Editing a nanobody against an Acidobacteriota esterase

The target was an esterase from Acidobacteriota: MITRVLYLHGFASSPQSGKGQFFTERFAEVGIPVVTPDLNAPDFGTLTVTRMLDEVGSVIAQGPPGPVVLMGSSMGGFVAWNAAARLAPVLPHHPIAKLVLLAPAVLFGHDRRDDFGPGVVDEWERAGTREFFHYGENRPRHLHFEFYRDAMTYHADQAVVHQPTLIFQGMQDEVVKPQGVIEFCQGRPNVSLRLLQDGHQLLGHLDQMWHETRTFLGC

The starting nanobody, numbered sequentially rather than by an antibody scheme, was: QVQLVESGGGMVQPGGSLRLSCAASGFNFNFYNMSWVRRAPGKGPEWVSTINAIGGRTSYADSVKGRFTISRDNAKNTLYLQMNSLKPEDTALYYCTAQRAIDFGLPGPQPSYWGQGTQVTVSS

Backbone model:
Amino acid sequence: MITRVLYLHGFASSPQSGKGQFFTERFAEVGIPVVTPDLNAPDFGTLTVTRMLDEVGSVIAQGPPGPVVLMGSSMGGFVAWNAAARLAPVLPHHPIAKLVLLAPAVLFGHDRRDDFGPGVVDEWERAGTREFFHYGENRPRHLHFEFYRDAMTYHADQAVVHQPTLIFQGMQDEVVKPQGVIEFCQGRPNVSLRLLQDGHQLLGHLDQMWHETRTFLGC
Amino acid sequence: QVQLVESGGGMVQPGGSLRLSCAASGFNFNFYNMSWVRRAPGKGPEWVSTINAIGGRTSYADSVKGRFTISRDNAKNTLYLQMNSLKPEDTALYYCTAQRAIDFGLPGPQPSYWGQGTQVTVSS
């Protein structure tokens, strides 16, 4: 039934991320192709959440018709959730059937000034760009402030998502606070939450996450 | 307190070699990706090279590939840059920089530490 999985990598990562490669190999063993769009493209310096959502829609539409699963890590989880809420009108032949989210940045579109510390967001706005380490390219890169402004137009907690969703969240996550994800999941009968004794990367539980993902997807 | 202290700069003739060092203290060196950045007279900063925290992945600007080699010794909290076949265009103040080696998956407060720099001058 499921035709493909799209794996959506996190901020400043790449399609060659270790988690993406792990799941690509595991899904191949059960005959399910994984597509890993490069969400940095065409240029990291001008990235927006809007452009990432457009890319996800385009990649889905260019593939074979039938149900797809979105899998996403951190910012990629935020993108997957917003894609499920927003893309149905432009994907009449490619329903998004289920979501599997890894440490999803569910509050990404909210005001994150406290996450950056005093004055950092204001300086980003004033300068127009800010330097971030790009893990996919293994070097520092600059990112325009419009990324921050655009992201604030997307509120995952206000988006309507009906698709069955499996979420893995580390209890020692210092980047995406576990309490925020727990609260996000309250009152959502379509969401199953798995809390793990792990950090943001979830690397200590890859096999467990694969096993539970297989059960959830029926594959 | 965080410190990055560069050394090993100096004057050298074209075609010569220098080895830069950067001694790090005040933070856990093993958790940081390390880079060299240079600033030539009258120019902005130019990224030169990066080595990841474990030391297994290196990257270089096209202008230095094949001539410069970045390395690190995590037991000594020291970053190195071996510079061979030096050219007058390599004349610059060379900075050691550090950025956390945690893939956050979203933008956030990533400390970026900079040294004071060491001067490299390549001239006849």
């Amino acid at each position: 039934m499921i035709t493909r999985v799209l794996y959506l990598h996190g901020f400043a990562s790449s399609p060659q991320s270790g988690k993406g490669q792990f799941f690509t190999e595991r899904f191949a063993e059960v005959g399910i192709p994984v597509v890993t769009p490069d969400l940095n493209a065409p240029d990291f310096g001008t990235l927006t959440v809007t452009r990432m959502l457009d890319e996800v829609g385009s990649v889905i539409a260019q593939g074979p018709p039938g149900p797809v699963v979105l899998m996403g890590s951190s910012m990629g989880g935020f993108v997957a959730w917003n894609a499920a809420a927003r893309l149905a009108p432009v994907l009449p032949h490619h329903p998004i059937a289920k979501l599997v989210l890894l440490a999803p940045a569910v509050l990404f579109g909210h005001d994150r000034r406290d996450d950056f510390g005093p004055g950092v967001v204001d300086e980003w706005e004033r300068a127009g760009t800010r330097e971030f380490f790009h893990y996919g390219e293994n070097r520092p890169r600059h990112l325009h402030f419009e990324f921050y402004r655009d992201a604030m137009t997307y509120h995952a907690d206000q988006a309507v998502v009906h698709q069955p969703t499996l979420i893995f969240q580390g209890m020692q996550d210092e980047v995406v606070k576990p309490q925020g994800v727990i609260e996000f999941c309250q009152g959502r009968p379509n969401v199953s939450l798995r809390l793990l004794q792990d950090g943001h990367q979830l690397l200590g539980h890859l096999d467990q996450m694969w096993h539970e993902t297989r059960t959830f997807l029926g594959c | 307190q965080v410190q990055l202290v560069e050394s090993g700069g100096g004057m050298v003739q074209p075609g010569g070699s220098l080895r830069l060092s950067c001694a790090a203290s005040g933070f856990n060196f093993n958790f940081y990706n390390m880079s060299w950045v240079r600033r030539a007279p009258g120019k902005g900063p130019e990224w030169v090279s990066t080595i990841n925290a474990i030391g297994g992945r290196t990257s270089y600007a096209d202008s230095v590939k094949g001539r410069f080699t970045i390395s690190r010794d995590n037991a000594k909290n020291t970053l190195y840059l071996q510079m061979n076949s030096l050219k007058p265009e390599d004349t610059a103040l060379y900075y050691c920089t550090a950025q956390r080696a945690i893939d956050f998956g979203l933008p956030g407060p990533q400390p970026s530490y900079w040294g004071q720099g060491t001067q490299v001058t390549v001239s006849s």

All structures and effects on binding described here were computed, not measured.

Trial 1 made the edit Phe104Gly in CDR3, and it scored about level with the starting design, which remained the reference, the best design so far. Phe104 had rested against the target's Val175, with backbone hydrogen bonds to its Ser74 and His200. Glycine kept only the Ser74 bond, and the binder's Gly105 lost its backbone bond to the target's Met75. The aromatic ring therefore seemed dispensable.

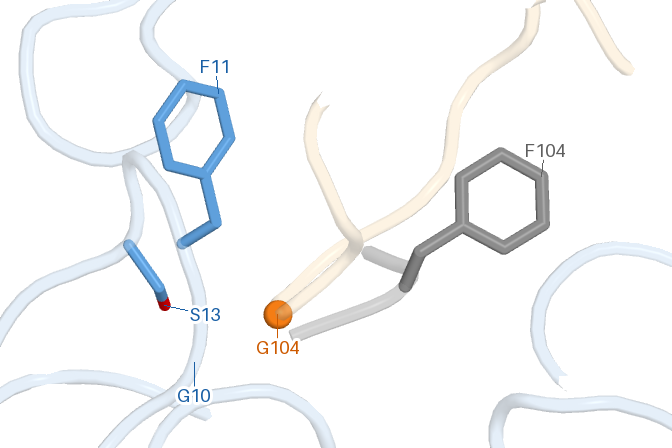
Phe104Gly near target Gly10, Phe11 and Ser13, with the old binder laid onto the new pose, the old side chain gray, the new residue orange and the target's residues blue. Here and below, any dashes link polar atoms that lie close in one sampled model; some don't hold up in repeat predictions, and the text doesn't count them.

Trial 2, Ile102Ala in CDR3, came out behind in the prediction and was dropped. The backbone of Ile102 had hydrogen-bonded to the target's Tyr135. The alanine variant could not be placed reliably on the target, so there were no new contacts to explain the loss.

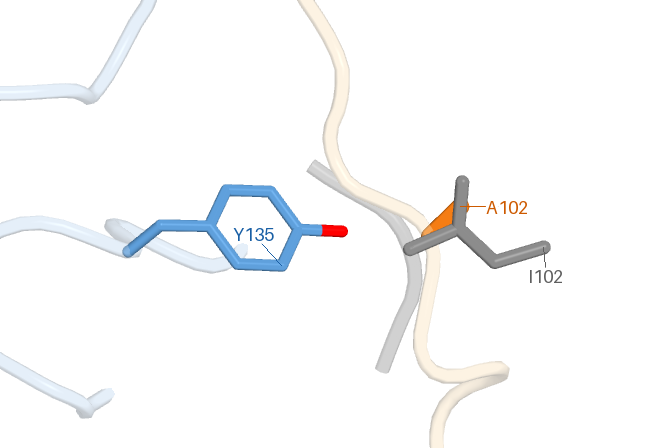
Ile102Ala beside target Tyr135.

In trial 3, Gly108Val in CDR3 scored far above the reference and replaced it. Glycine had only grazed the target's Arg112, Phe116, Arg130 and Phe132, and valine made similarly light contact, with Val175 in place of Arg130. Elsewhere, the binder's Arg57 gained a backbone hydrogen bond to target Asn138, while its Pro107 lost contact with target Phe147. These shifts hardly explained so large a gain. Valine allows fewer backbone conformations than glycine, so it may have steadied the loop.

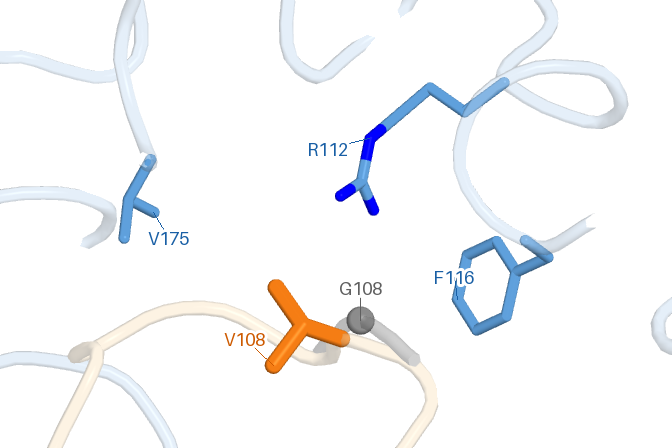
Gly108Val among target Arg112, Phe116 and Val175.

Trial 4 combined Asn52Ser + Gln99Leu + Phe104Gly, and the calculation favored the set, making it the reference. Position 52 in CDR2 only brushed the target's Asn138 before and after. In CDR3, Leu99 gave up glutamine's hydrogen bond to target Glu131 but stayed against Phe133, a natural partner for a nonpolar side chain. Gly104 behaved as in trial 1. The binder's Ser59, Pro107 and Val108 gained packing against target Asn138, Phe147 and Phe116 respectively, while its Asn33 and Arg57 lost some. No single edit could take the credit.

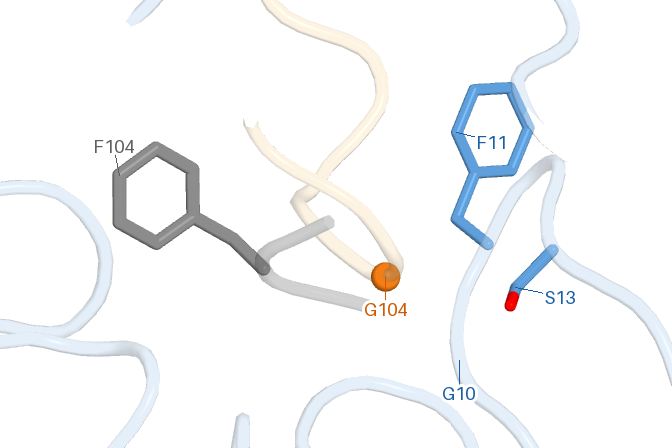
Phe104Gly near target Gly10, Phe11 and Ser13, with the old binder superimposed on the new pose.

Trial 5 tried Asp103Phe in CDR3, which was predicted to destabilize the complex and was not kept. Aspartate had hydrogen-bonded to the target's Ser13, lain against Tyr135 and bonded through its backbone to Gln201. Phenylalanine merely skimmed target Lys19, Tyr135, His200 and Gln201, and the binder's Val108 lost its packing against target Phe116. This largely polar spot probably suited a compact hydrogen-bond acceptor better than a bulky ring.

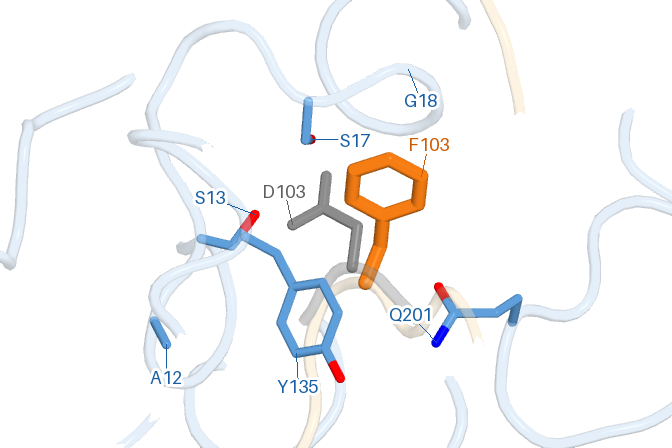
Asp103Phe with target Ser13, Ser17, Gly18, Tyr135 and Gln201.

Ser59Gln in CDR2, trial 6, scored far below the reference. Serine had nestled against the target's Asn138, hydrogen-bonding to both its backbone and its side chain. Glutamine still touched Asn138, along with Arg139, but bonded to the backbone of target Glu137 instead. The longer side chain apparently overshot the partners that serine reached.

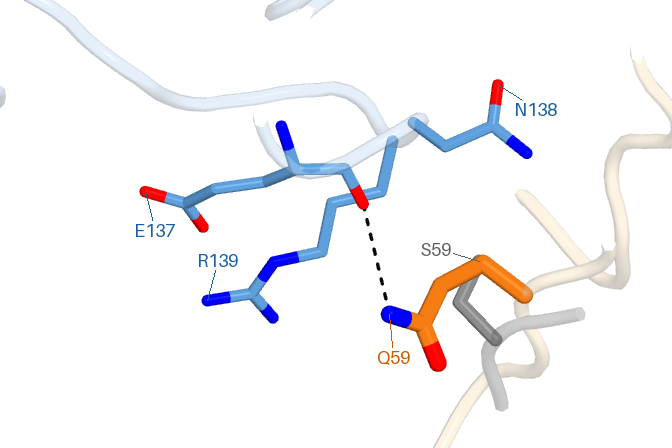
Ser59Gln beside target Glu137, Asn138 and Arg139.

Trial 7 introduced Ile102Val + Leu106Tyr + Pro109Ile in CDR3, and the predicted effect was negative, so the reference stood. Val102 settled against the target's Tyr135, which isoleucine had only brushed. Leu106 had lain against target Ala105, Phe108, Val175 and Val176, whereas tyrosine met Phe108 and Arg112. Position 109 moved from target Phe116 to Glu174 and Val175, and the binder's Pro107 lost target Phe147. The larger residues may have shifted the loop off these aromatic rings, though the edits were not tested separately.

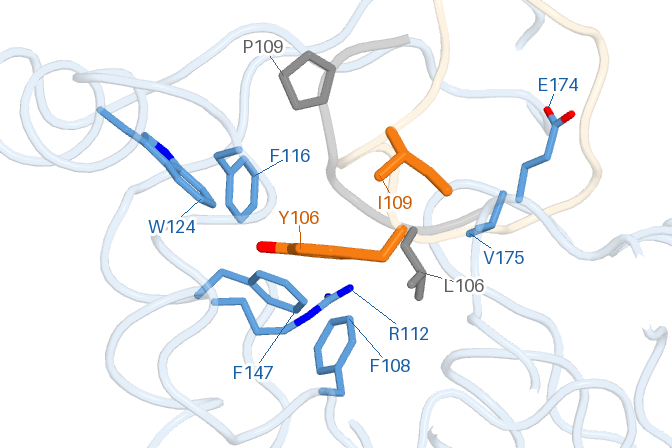
Leu106Tyr + Pro109Ile with target Phe108, Arg112, Phe116, Phe147, Glu174 and Val175.

In trial 8, the calculation disfavored Arg57His in CDR2, and arginine stayed. Arg57 had hydrogen-bonded to the backbone of the target's Tyr135 and Gly136. Histidine retained only the bond from its own backbone to target Asn138. It likely lacked the reach of arginine, whose long side chain ends in hydrogen-bond donors well suited to backbone carbonyls.

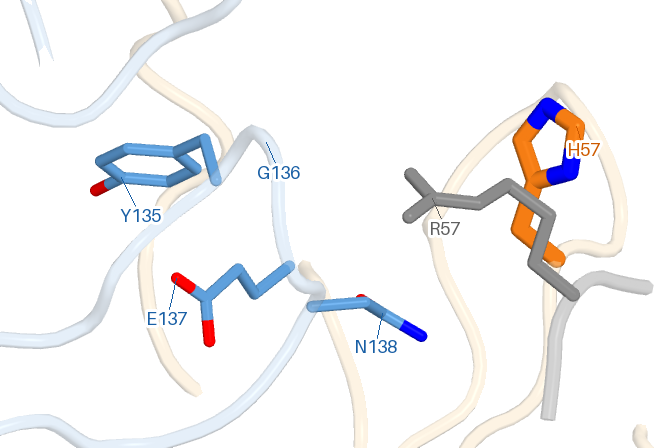
Arg57His along target Tyr135, Gly136, Glu137 and Asn138.

Trial 9 repeated Ile102Ala, which this time came out ahead in the prediction and became the reference. Isoleucine had only grazed the target's Tyr135, Glu174 and Gln201, while alanine sat against Tyr135. The binder's neighboring Asp103 now bonded to target Ser13 through its backbone instead of its side chain, touched Ser17 and hydrogen-bonded to the backbone of Gly18. The binder's Gly104 lost its bond to target Ser74. The smaller residue may have let the loop reseat, and the contrast with trial 2 suggested that its benefit depended on the edits adopted in between.

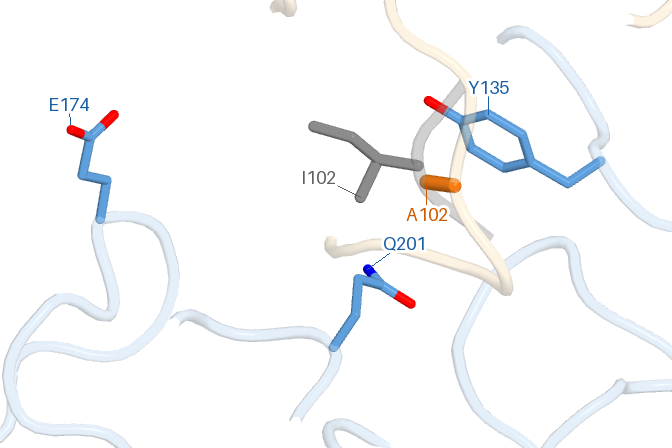
Ile102Ala with target Tyr135, Glu174 and Gln201.

Trial 10, Asn30Ser + Leu106Thr + Pro107Leu, was predicted to stabilize the complex and was carried forward. Position 30 in CDR1 made no lasting target contact in either form. In CDR3, Thr106 kept the target's Val175 but released Ala105 and Phe108. Leu107 retained proline's contacts with target Phe11, Phe108, Phe132 and Phe147 and added Phe116 and Trp124. The binder's Arg100 gained a backbone hydrogen bond to target Tyr135, while its Gly104 lost one to target Gln201. Better filling of the aromatic pocket by leucine was a plausible cause, but no variant isolated it.

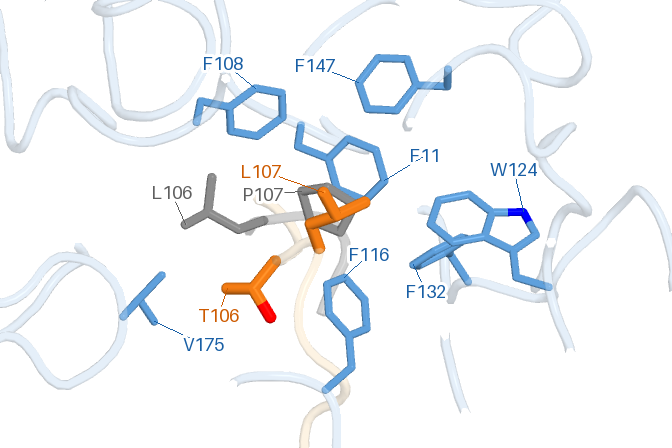
Leu106Thr + Pro107Leu among target Phe11, Phe108, Phe116, Trp124, Phe132, Phe147 and Val175.

Ser52Asn + Ala102Tyr + Val108Leu, in trial 11, scored below the reference and was discarded. Position 52 still only brushed the target's Asn138. Tyr102 added target Gln201 to the existing Tyr135 contact, and Leu108 added target Arg112 to Asp115 and Phe116. However, the binder's Asp103 no longer lay against target Lys19. The extra bulk perhaps disturbed the loop's fit more than the new contacts helped it.

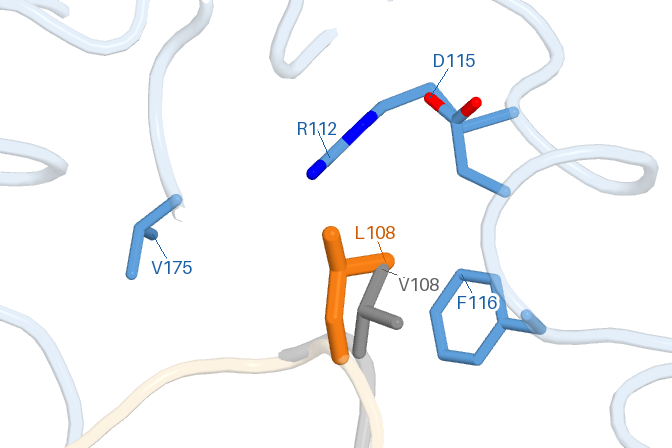
Val108Leu with target Arg112, Asp115, Phe116 and Val175.

Trial 12 made Asn33Ile in CDR1, and the predicted effect was about neutral, leaving the reference unchanged. Asparagine had lightly touched the target's Phe133 and Tyr135, and isoleucine packed against both. Although a nonpolar side chain suits such rings, the closer contact brought no evident benefit.

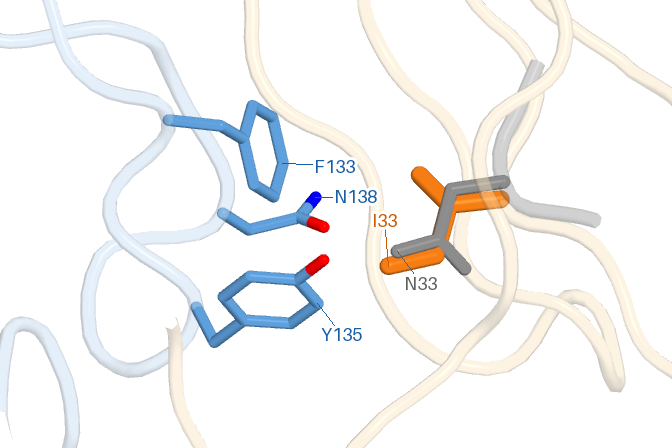
Asn33Ile near target Phe133, Tyr135 and Asn138.

With Asn33Tyr + Thr50Gly + Leu99Thr, trial 13 came out far behind in the prediction and was set aside. In the reference, these residues from CDR1, CDR2 and CDR3 converged on the target's Phe133, Asn33 only loosely, and Thr50 also met target Asn138. The variant gave no dependable pose. Disrupted packing around Phe133 was a reasonable guess, but no single edit could be blamed.

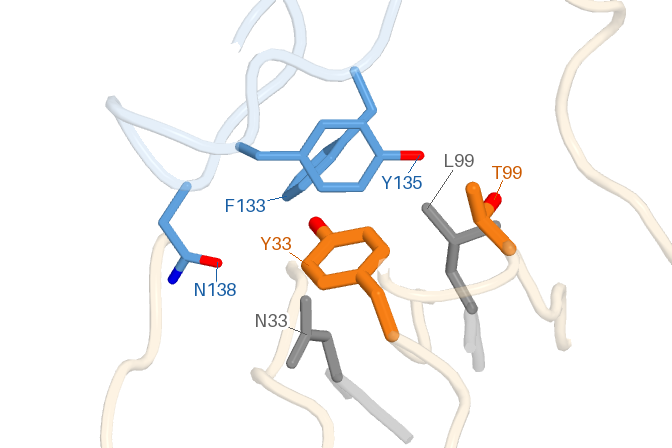
Asn33Tyr + Leu99Thr near target Phe133, Tyr135 and Asn138.

Trial 14, Ser59His in CDR2, was strongly disfavored by the calculation and was not adopted. Histidine still touched and hydrogen-bonded to the target's Asn138, but it lost serine's bond to that residue's backbone, instead leaning on target Glu137 and bonding to its backbone. The binder's Val108 also lost its packing against target Phe116. As with glutamine, a larger polar residue seemed unable to reproduce serine's close fit.

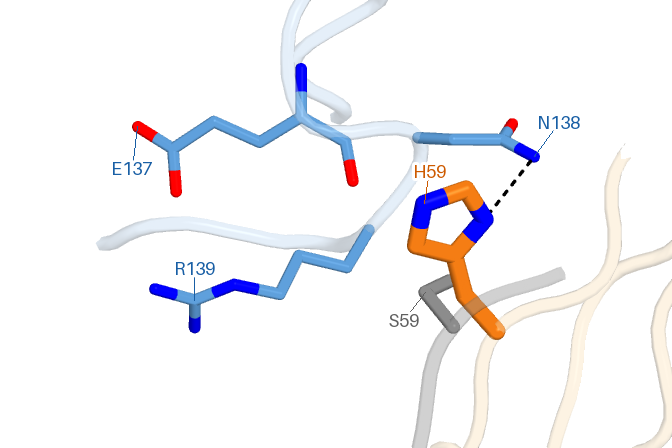
Ser59His beside target Glu137, Asn138 and Arg139.

The best design overall came from trial 10 and carried Asn30Ser + Asn52Ser + Gln99Leu + Ile102Ala + Phe104Gly + Leu106Thr + Pro107Leu + Gly108Val. It scored far above the start, and its interface was predicted with confidence. Its sequence was: QVQLVESGGGMVQPGGSLRLSCAASGFNFSFYNMSWVRRAPGKGPEWVSTISAIGGRTSYADSVKGRFTISRDNAKNTLYLQMNSLKPEDTALYYCTALRAADGGTLVPQPSYWGQGTQVTVSS

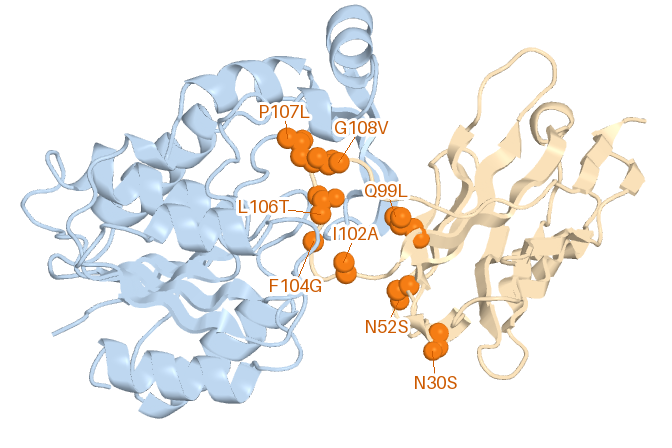
The whole final complex, with the target pale blue, the binder pale orange and the side chains that differ from the start as orange spheres.

Against this target, the predictions favored a CDR3 with a hydrophobic stretch: Leu107 among the target's Phe11, Phe108, Phe116, Trp124, Phe132 and Phe147, with Val108 and Pro109 against its Phe116. Valine in place of glycine at 108 was the clearest single gain. They also favored aspartate at 103, which finally formed a salt bridge with target Lys19 and hydrogen bonds nearby. Small residues surrounded it, although Ala102 helped only in the edited loop, Gly104 was neutral alone and Thr106 arrived with other edits.

In CDR2, the predictions favored a long donor, Arg57, for the backbone of target Tyr135 and Gly136, and a short hydroxyl, Ser59, for target Asn138. The binder's Thr50 and Leu99 covered target Phe133, and its framework Trp47 lay against target Arg139 and Pro140. The calculation disfavored larger residues at 59, histidine at 57 and phenylalanine at 103, as well as the combined edits that put tyrosine at 102 or 106 or remodeled the binder around the target's Phe133.